# Exploring a Minibinder's Interface with a Nucleotide Hydrolase

The target is bis(5'-nucleosyl)-tetraphosphatase (asymmetrical) from Parachlamydiales. Its binding site is a mostly helical surface, with some strand and loop residues, that mixes nonpolar side chains with acidic and other polar ones.

Target sequence: MKLETSFGVIPLRKHSGVWEVLLVQHLGGNHWGFPKGKAEDMETSRETASRELLEETGLTIKRYLTDAEIKEHYDFIKGGEEIKKSVTYFIAEVQGKAVFQKEELFNLKWVPLFEAEAHLTFPEARNVCLQAISLFDSFDLTVN

Starting minibinder, 64 residues: MSELDRLYEELRRILQALYALAKEYGPDAPVGDGMTLREAIRALLAITIAVWDARPRDADRRQR

Here is the predicted structure of the unmutated complex.
Amino acid sequence: MKLETSFGVIPLRKHSGVWEVLLVQHLGGNHWGFPKGKAEDMETSRETASRELLEETGLTIKRYLTDAEIKEHYDFIKGGEEIKKSVTYFIAEVQGKAVFQKEELFNLKWVPLFEAEAHLTFPEARNVCLQAISLFDSFDLTVN
Amino acid sequence: MSELDRLYEELRRILQALYALAKEYGPDAPVGDGMTLREAIRALLAITIAVWDARPRDADRRQR
């Protein structure tokens, strides 16, 4: 059994009065999720998350919307070996024009935050989405 | 799937319906007993997340 840890961003923008989240479709799978990746060199978890966001989507962090973090855990098989994966997500308003990197992603899309879980493939990612709404929504349902 | 898995999925469906109502009528629309739609959504969301946390961990989520 092997352990993997990644860090990612739940990337939000406010567009025409509606909060939207960016979803990404990673290469090698037919599934939608959030941008994430493993730490390099001496990166902090936030440095990893922001670098992966930039590399995969071209977006940068405008501001973090909460100090809270969302954790996701799941297992999968890779090369015949079982891997226990943990991901920590930071919730951020992002800026720039999203352009997917063909070497990293198959596609990307903006969806309204309250509709996002229907677009996510795995139940673990759907629960991450619900937790993000819970942490974010206590202050922002009134603006939609 | 387990009973908690089924309950979680049912709660998600209700939550999506409440979001649709909040979009149509606004989050401050009353739903009775002094409760707004916003408050109902918050309560259901908390329950839904709690049910997720109560589910069997790694053994039932393997290979998903």

All structures and outcomes here are computed rather than measured, and real molecules may behave differently.

The binder initially meets the target through two helices. On helix 1, Tyr8 and Tyr19 make nonpolar contacts, Arg12 and Gln16 engage target Glu117, and Lys23 pairs with target Glu115. Helix 2 contributes Leu45, Ile49 and Trp52. Each variant is made from, and compared with, the best design so far, called the parent sequence.

## 1. Asp58 to Trp

Q: What happens when Asp58, in the binder's C-terminal tail, becomes Trp?

A: Predicted binding is about the same, and the parent sequence stays. The aspartate only grazes target Asp75 and Lys84, and the tryptophan finds no lasting partner, so little seems to be lost or gained.

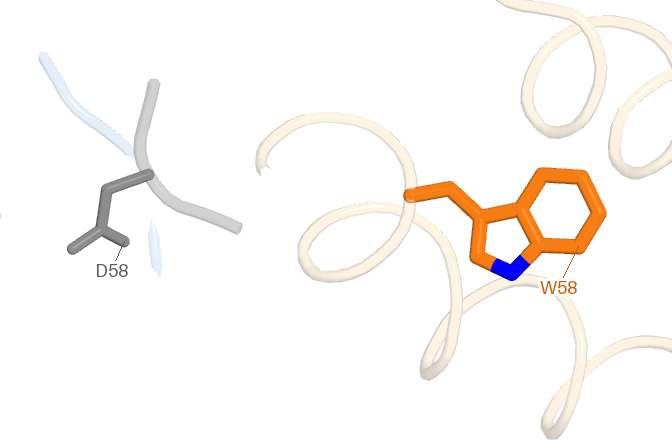
Asp58 to Trp with the old binder overlaid on the new pose, old side chain gray and new orange; target residues, blue in close-ups, are too distant to appear here. Dashes in these pictures mark polar contacts in a single prediction; the description keeps to bonds found in a majority of the models.

## 2. Arg61 to His

Q: How does the design respond to mutating Arg61 to His, farther along the tail?

A: No real change is expected, so the mutation is set aside. The arginine brushes target Asp75, whereas the histidine rests against target Ile77. Binder Arg38 also gains a salt bridge to target Asp140, and binder Arg57 meets target His73. These added contacts do not explain the unchanged outcome.

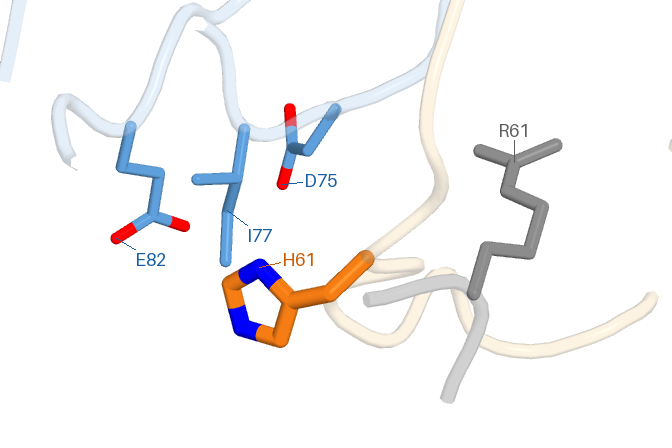
Arg61 to His, with the old binder overlaid on the new pose, near target Asp75, Ile77 and Glu82.

## 3. Tyr19 to Phe

Q: Tyr19 to Phe removes a hydroxyl group from helix 1. What is the effect?

A: The mutation is predicted to boost binding greatly, and this variant becomes the parent sequence. Tyrosine lies against target Phe114 and Ile133; phenylalanine keeps both and adds target Leu130. This nonpolar patch probably suits a plain ring because burying a hydroxyl without a good hydrogen-bond partner is costly.

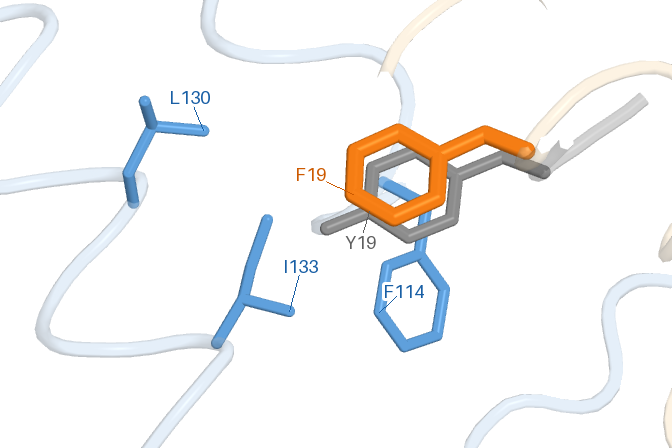
Tyr19 to Phe beside target Phe114, Leu130 and Ile133.

## 4. Leu45 to Phe

Q: What follows from mutating Leu45 to Phe in the middle of helix 2?

A: It is expected to hurt badly, and Leu45 stays. Leucine fits against target Leu130 and Ser134. With phenylalanine, the binder cannot be placed reliably, so its contacts are unknown. The larger, rigid ring may not fit between the helices.

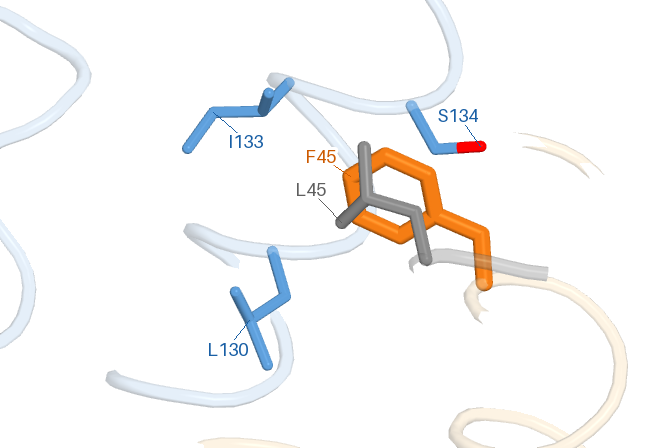
Leu45 to Phe with target Leu130, Ile133 and Ser134.

## 5. Tyr8 to Trp

Q: Tyr8 to Trp enlarges an aromatic residue early in helix 1. How does it fare?

A: This mutation is expected to help and is carried forward. In the parent sequence, tyrosine only skims target Pro123, Asn127 and Leu130. Tryptophan settles against target Pro123, Arg126 and Asn127, suggesting that its broader ring spans a gap the tyrosine leaves open.

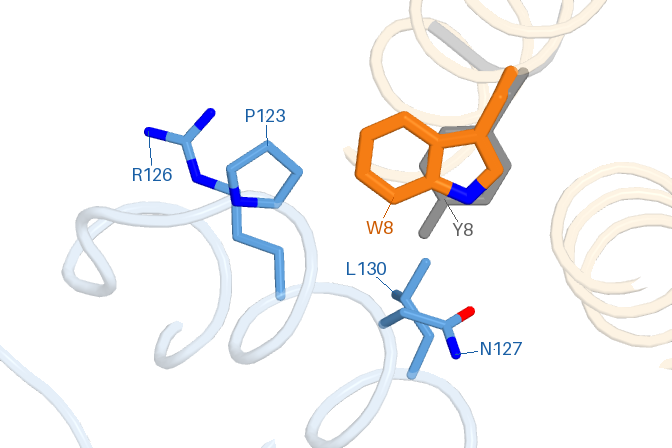
Tyr8 to Trp among target Pro123, Arg126, Asn127 and Leu130.

## 6. Arg42 to Ala

Q: What comes of trimming Arg42 to Ala on helix 2?

A: The prediction hardly moves, and the parent sequence keeps Arg42. Its salt bridge to target Asp137 disappears, and alanine makes no stable contact in its place. The pair may contribute little, as often happens when water competes for charged groups.

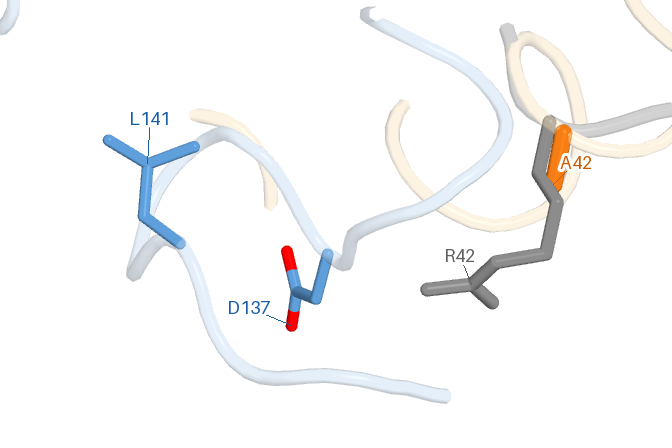
Arg42 to Ala near target Asp137 and Leu141.

## 7. Phe19 to Ser

Q: How does Phe19 to Ser, which puts a small polar residue on helix 1, compare?

A: Serine is predicted to diminish binding sharply and is not kept. The ring's contacts with target Phe114, Leu130 and Ile133 vanish, and binder Trp8 loses target Arg126. A new backbone hydrogen bond between binder Arg62 and target Asp75 apparently cannot make up for leaving the nonpolar patch uncovered.

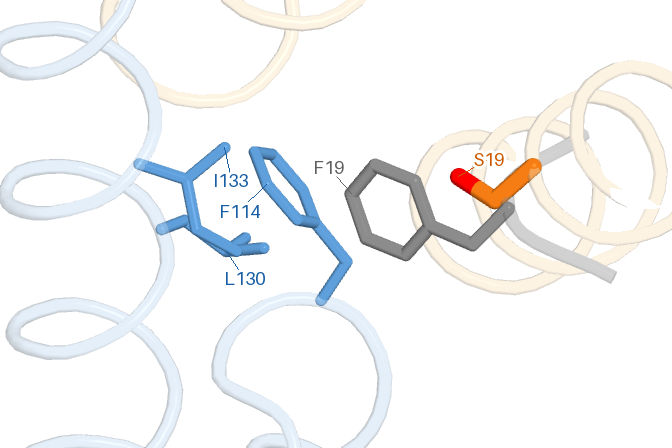
Phe19 to Ser facing target Phe114, Leu130 and Ile133.

## 8. Gln63 to Met

Q: What does Gln63 to Met do near the end of the tail?

A: It is expected to be roughly neutral, leaving the parent sequence unchanged. Glutamine lightly touches target Asp75, while methionine leans on target Ile77. Elsewhere, binder Pro27 gains target Phe139 and binder Phe19 loses target Leu130, so the changes may cancel.

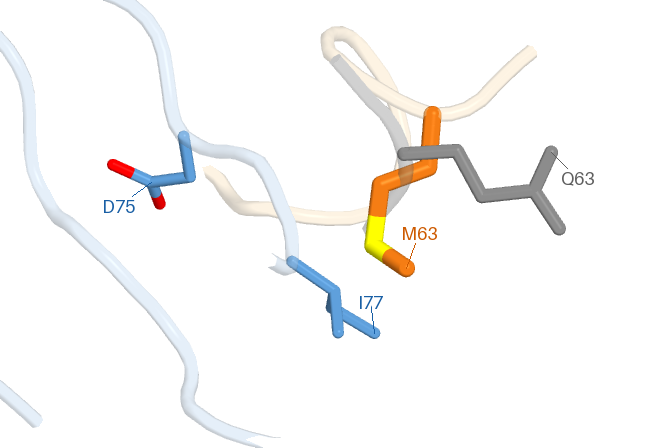
Gln63 to Met with target Asp75 and Ile77.

## 9. Ile14 to Ala

Q: Ile14 to Ala shrinks a nonpolar side chain on helix 1. What results?

A: A boost in binding is predicted, and Ala14 joins the parent sequence. Neither residue makes steady contact with the target, but binder Pro27 and Ile41 now both rest on target Phe139. The effect is presumably indirect: alanine favors helices, and its smaller size may let the binder settle differently.

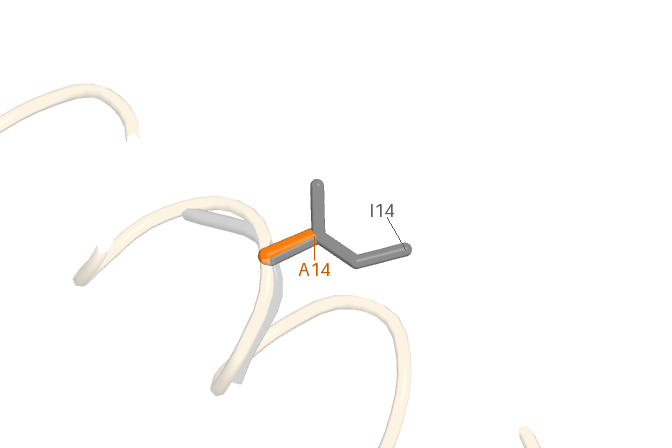
Ile14 to Ala, with no target residue near enough to show.

## 10. Trp52 to His

Q: What happens when Trp52, late in helix 2, becomes His?

A: The swap is expected to hurt, so Trp52 remains. Tryptophan covers target Pro123, Glu124 and Asn127; histidine reaches only Asn127, though it adds a hydrogen bond there. Binder Trp8 and Gln16 also lose their packing against target Asn127 and Glu117, respectively, and binder Arg42 loses its salt bridge, while binder Ile49 gains target Leu130. Broad coverage seems to matter more here than the hydrogen bond.

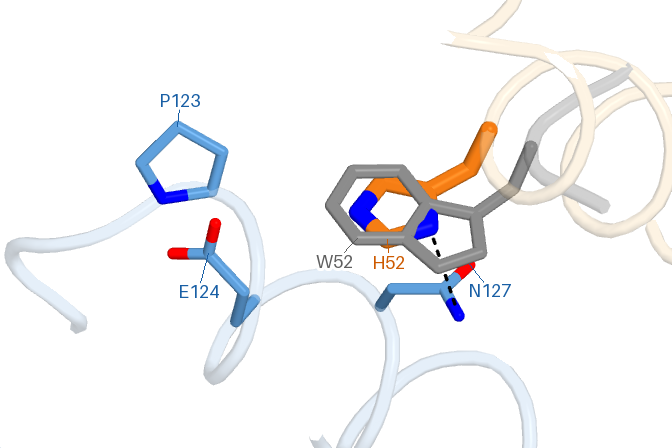
Trp52 to His beside target Pro123, Glu124 and Asn127.

## 11. Lys23 to Gly

Q: How does the design fare with Lys23 to Gly, toward the end of helix 1?

A: Binding is predicted to diminish, and the mutation is dropped. Lysine forms a salt bridge with target Glu115, whereas glycine merely brushes target Val143. Losing the charge pair is a likely cause, and glycine may also loosen the helix.

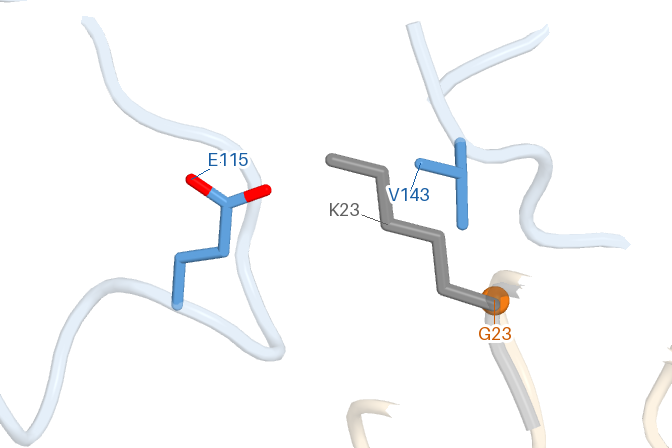
Lys23 to Gly near target Glu115 and Val143.

## 12. Ile41 to Glu

Q: Ile41 to Glu places a negative charge on helix 2. What is the outcome?

A: Glutamate is expected to hurt, and Ile41 stays. Isoleucine sits against target Phe139, but glutamate only grazes target Phe114. Binder Pro27 and Arg38 lose their hold on target Phe139 too, and binder Phe19 loses target Leu130. The charge probably unsettles this nonpolar cluster.

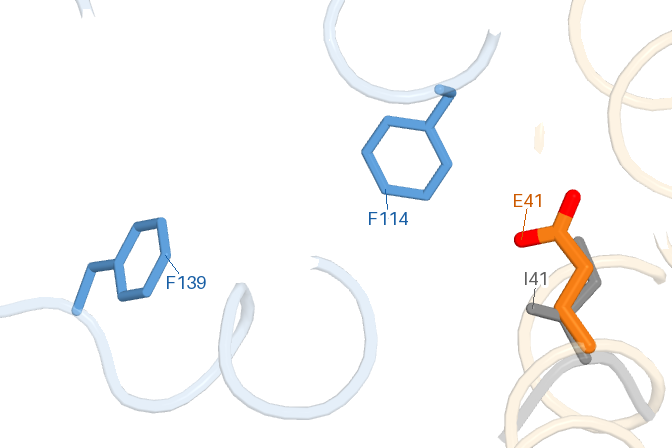
Ile41 to Glu with target Phe114 and Phe139.

## 13. Lys23 to Phe

Q: What about Lys23 to Phe, which gives this helix 1 position an aromatic ring?

A: The mutation is predicted to diminish binding and is left behind. The salt bridge to target Glu115 is lost, and the ring finds no steady partner. Since tiny and bulky replacements both fall short, lysine's positive charge is probably what counts.

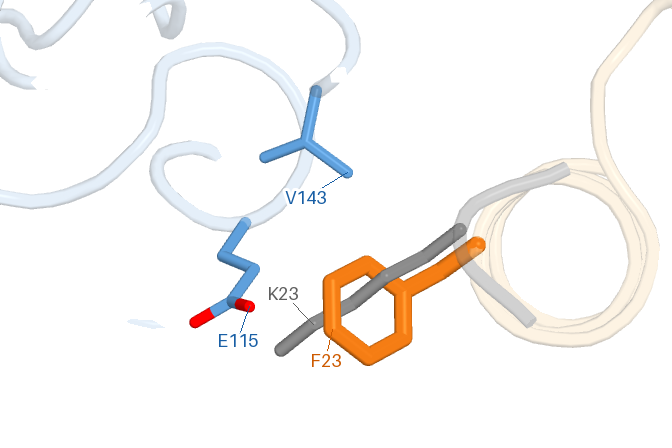
Lys23 to Phe alongside target Glu115 and Val143.

## 14. Ile41 to Pro

Q: What is the effect of Ile41 to Pro within helix 2?

A: A large drop in binding is predicted, so the parent sequence stands. Proline gives up isoleucine's contact with target Phe139. Binder Arg38 also loses that ring, and binder Phe19 loses target Leu130. Proline lacks a backbone amide hydrogen and may distort the helix, compounding the lost packing.

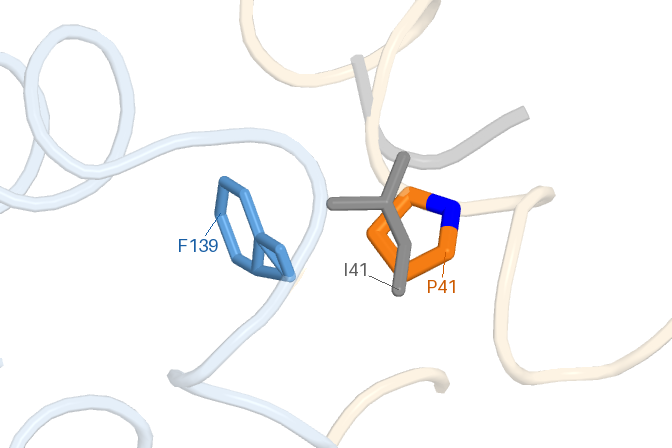
Ile41 to Pro next to target Phe139.

## 15. Phe19 to Tyr

Q: With Trp8 and Ala14 now on helix 1, what does reverting Phe19 to Tyr do?

A: It is expected to hurt severely, and Phe19 is retained. Phenylalanine touches target Phe114, Leu130 and Ile133, while tyrosine keeps only Phe114. Binder Pro27 also loses target Phe139. Together with variant 3, this suggests that the patch tolerates a hydroxyl poorly in either background.

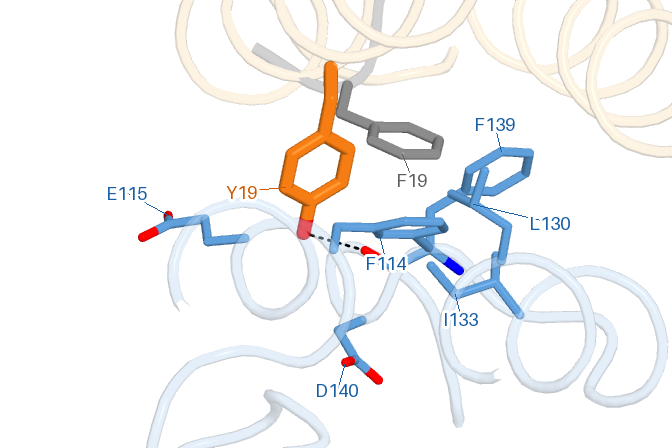
Phe19 to Tyr amid target Phe114, Glu115, Leu130, Ile133, Phe139 and Asp140.

## 16. Arg57 to Lys

Q: Arg57 to Lys exchanges one positive residue for another in the tail. How does it compare?

A: Predicted binding stays about level, and the parent sequence is kept. Arginine makes only glancing contact with target His73, and lysine makes none that persists. Like the other tail positions tested, this one appears to contribute little.

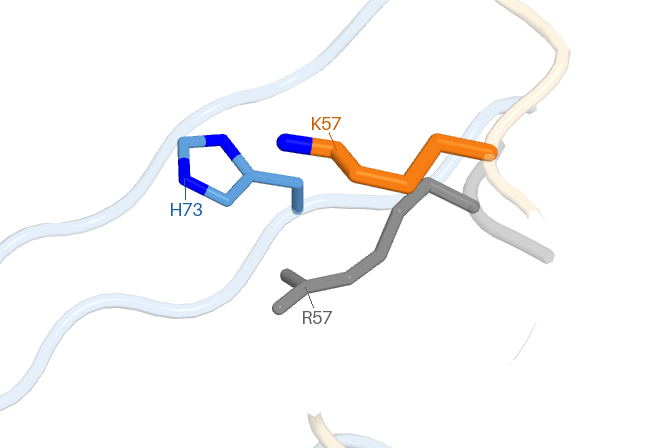
Arg57 to Lys near target His73.

## 17. Arg38 to Pro

Q: What happens with Arg38 to Pro, near the start of helix 2?

A: The change is predicted to diminish binding, so Arg38 stays. Arginine forms a salt bridge with target Asp137 and lies against target Phe139; proline keeps only the latter contact. Binder Arg42 also loses its bridge to target Asp137, and binder Phe19 loses target Leu130. Taking both arginines away from the aspartate may be the cost, along with possible backbone strain.

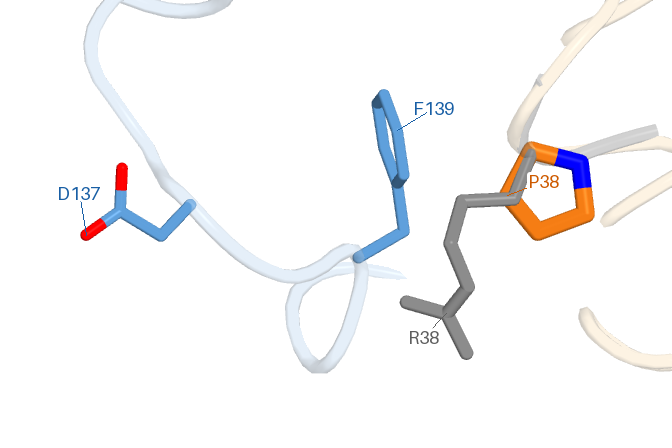
Arg38 to Pro with target Asp137 and Phe139.

## 18. Leu15 to Asn

Q: Leu15 to Asn puts a polar side chain of similar shape on helix 1. What follows?

A: Asparagine is expected to hurt and is not adopted. Leucine presses against target Leu130, whereas asparagine has no lasting target contact, and binder Pro27 loses target Phe139. An amide is probably a poor match for this nonpolar surface.

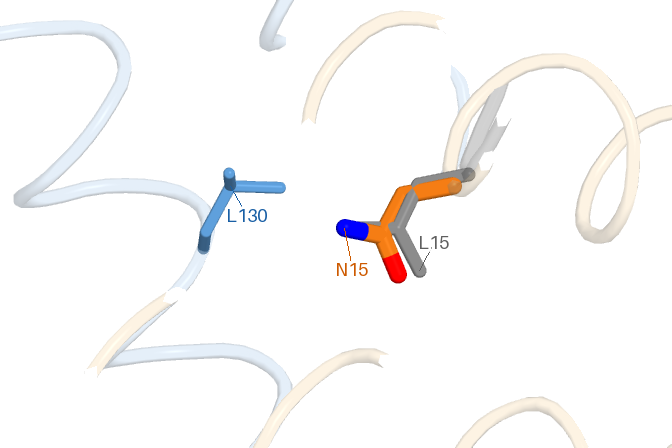
Leu15 to Asn beside target Leu130.

## The resulting design

The best design is variant 9, which combines Tyr19 to Phe, Tyr8 to Trp and Ile14 to Ala. It is predicted to bind far better than the starting design, and its interface is modelled with confidence.

Final sequence: MSELDRLWEELRRALQALFALAKEYGPDAPVGDGMTLREAIRALLAITIAVWDARPRDADRRQR

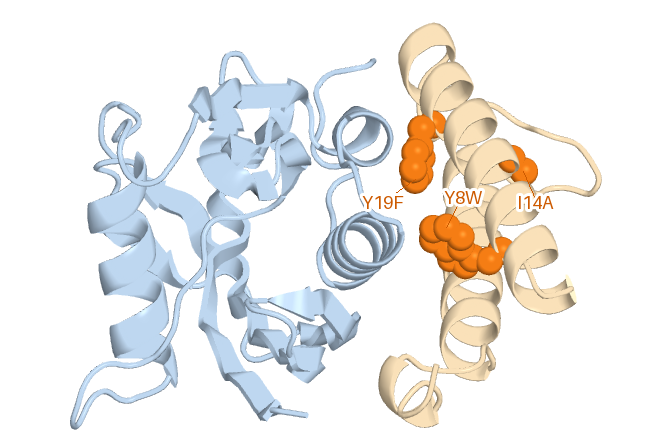
The whole final complex, with the target pale blue, the binder pale orange and the side chains that differ from the start as orange spheres.

## What this target wants from a binder

The predictions favor a closely fitted nonpolar center, with binder Phe19, Leu15 and Leu45 covering target Phe114, Leu130 and Ile133. Position 19 does best with a plain aromatic ring, and positions 15 and 45 with leucine. Nearby, nonpolar binder Ile41 joins Pro27 on target Phe139. Around target Pro123 and Asn127, broad tryptophan rings are preferred at binder positions 8 and 52.

Positive side chains are favored at binder position 23, facing target Glu115, and probably at 38, facing target Asp137, although the only evidence there comes from a proline. Binder Arg42 appears dispensable, and the tested tail mutations make little difference. Away from the target, alanine is preferred over isoleucine at binder position 14.

The predictions argue against polar or charged groups at binder positions 15, 19 and 41, a bulky ring at 45, a smaller ring at 52, removing the charge at 23, and proline at 38 or 41.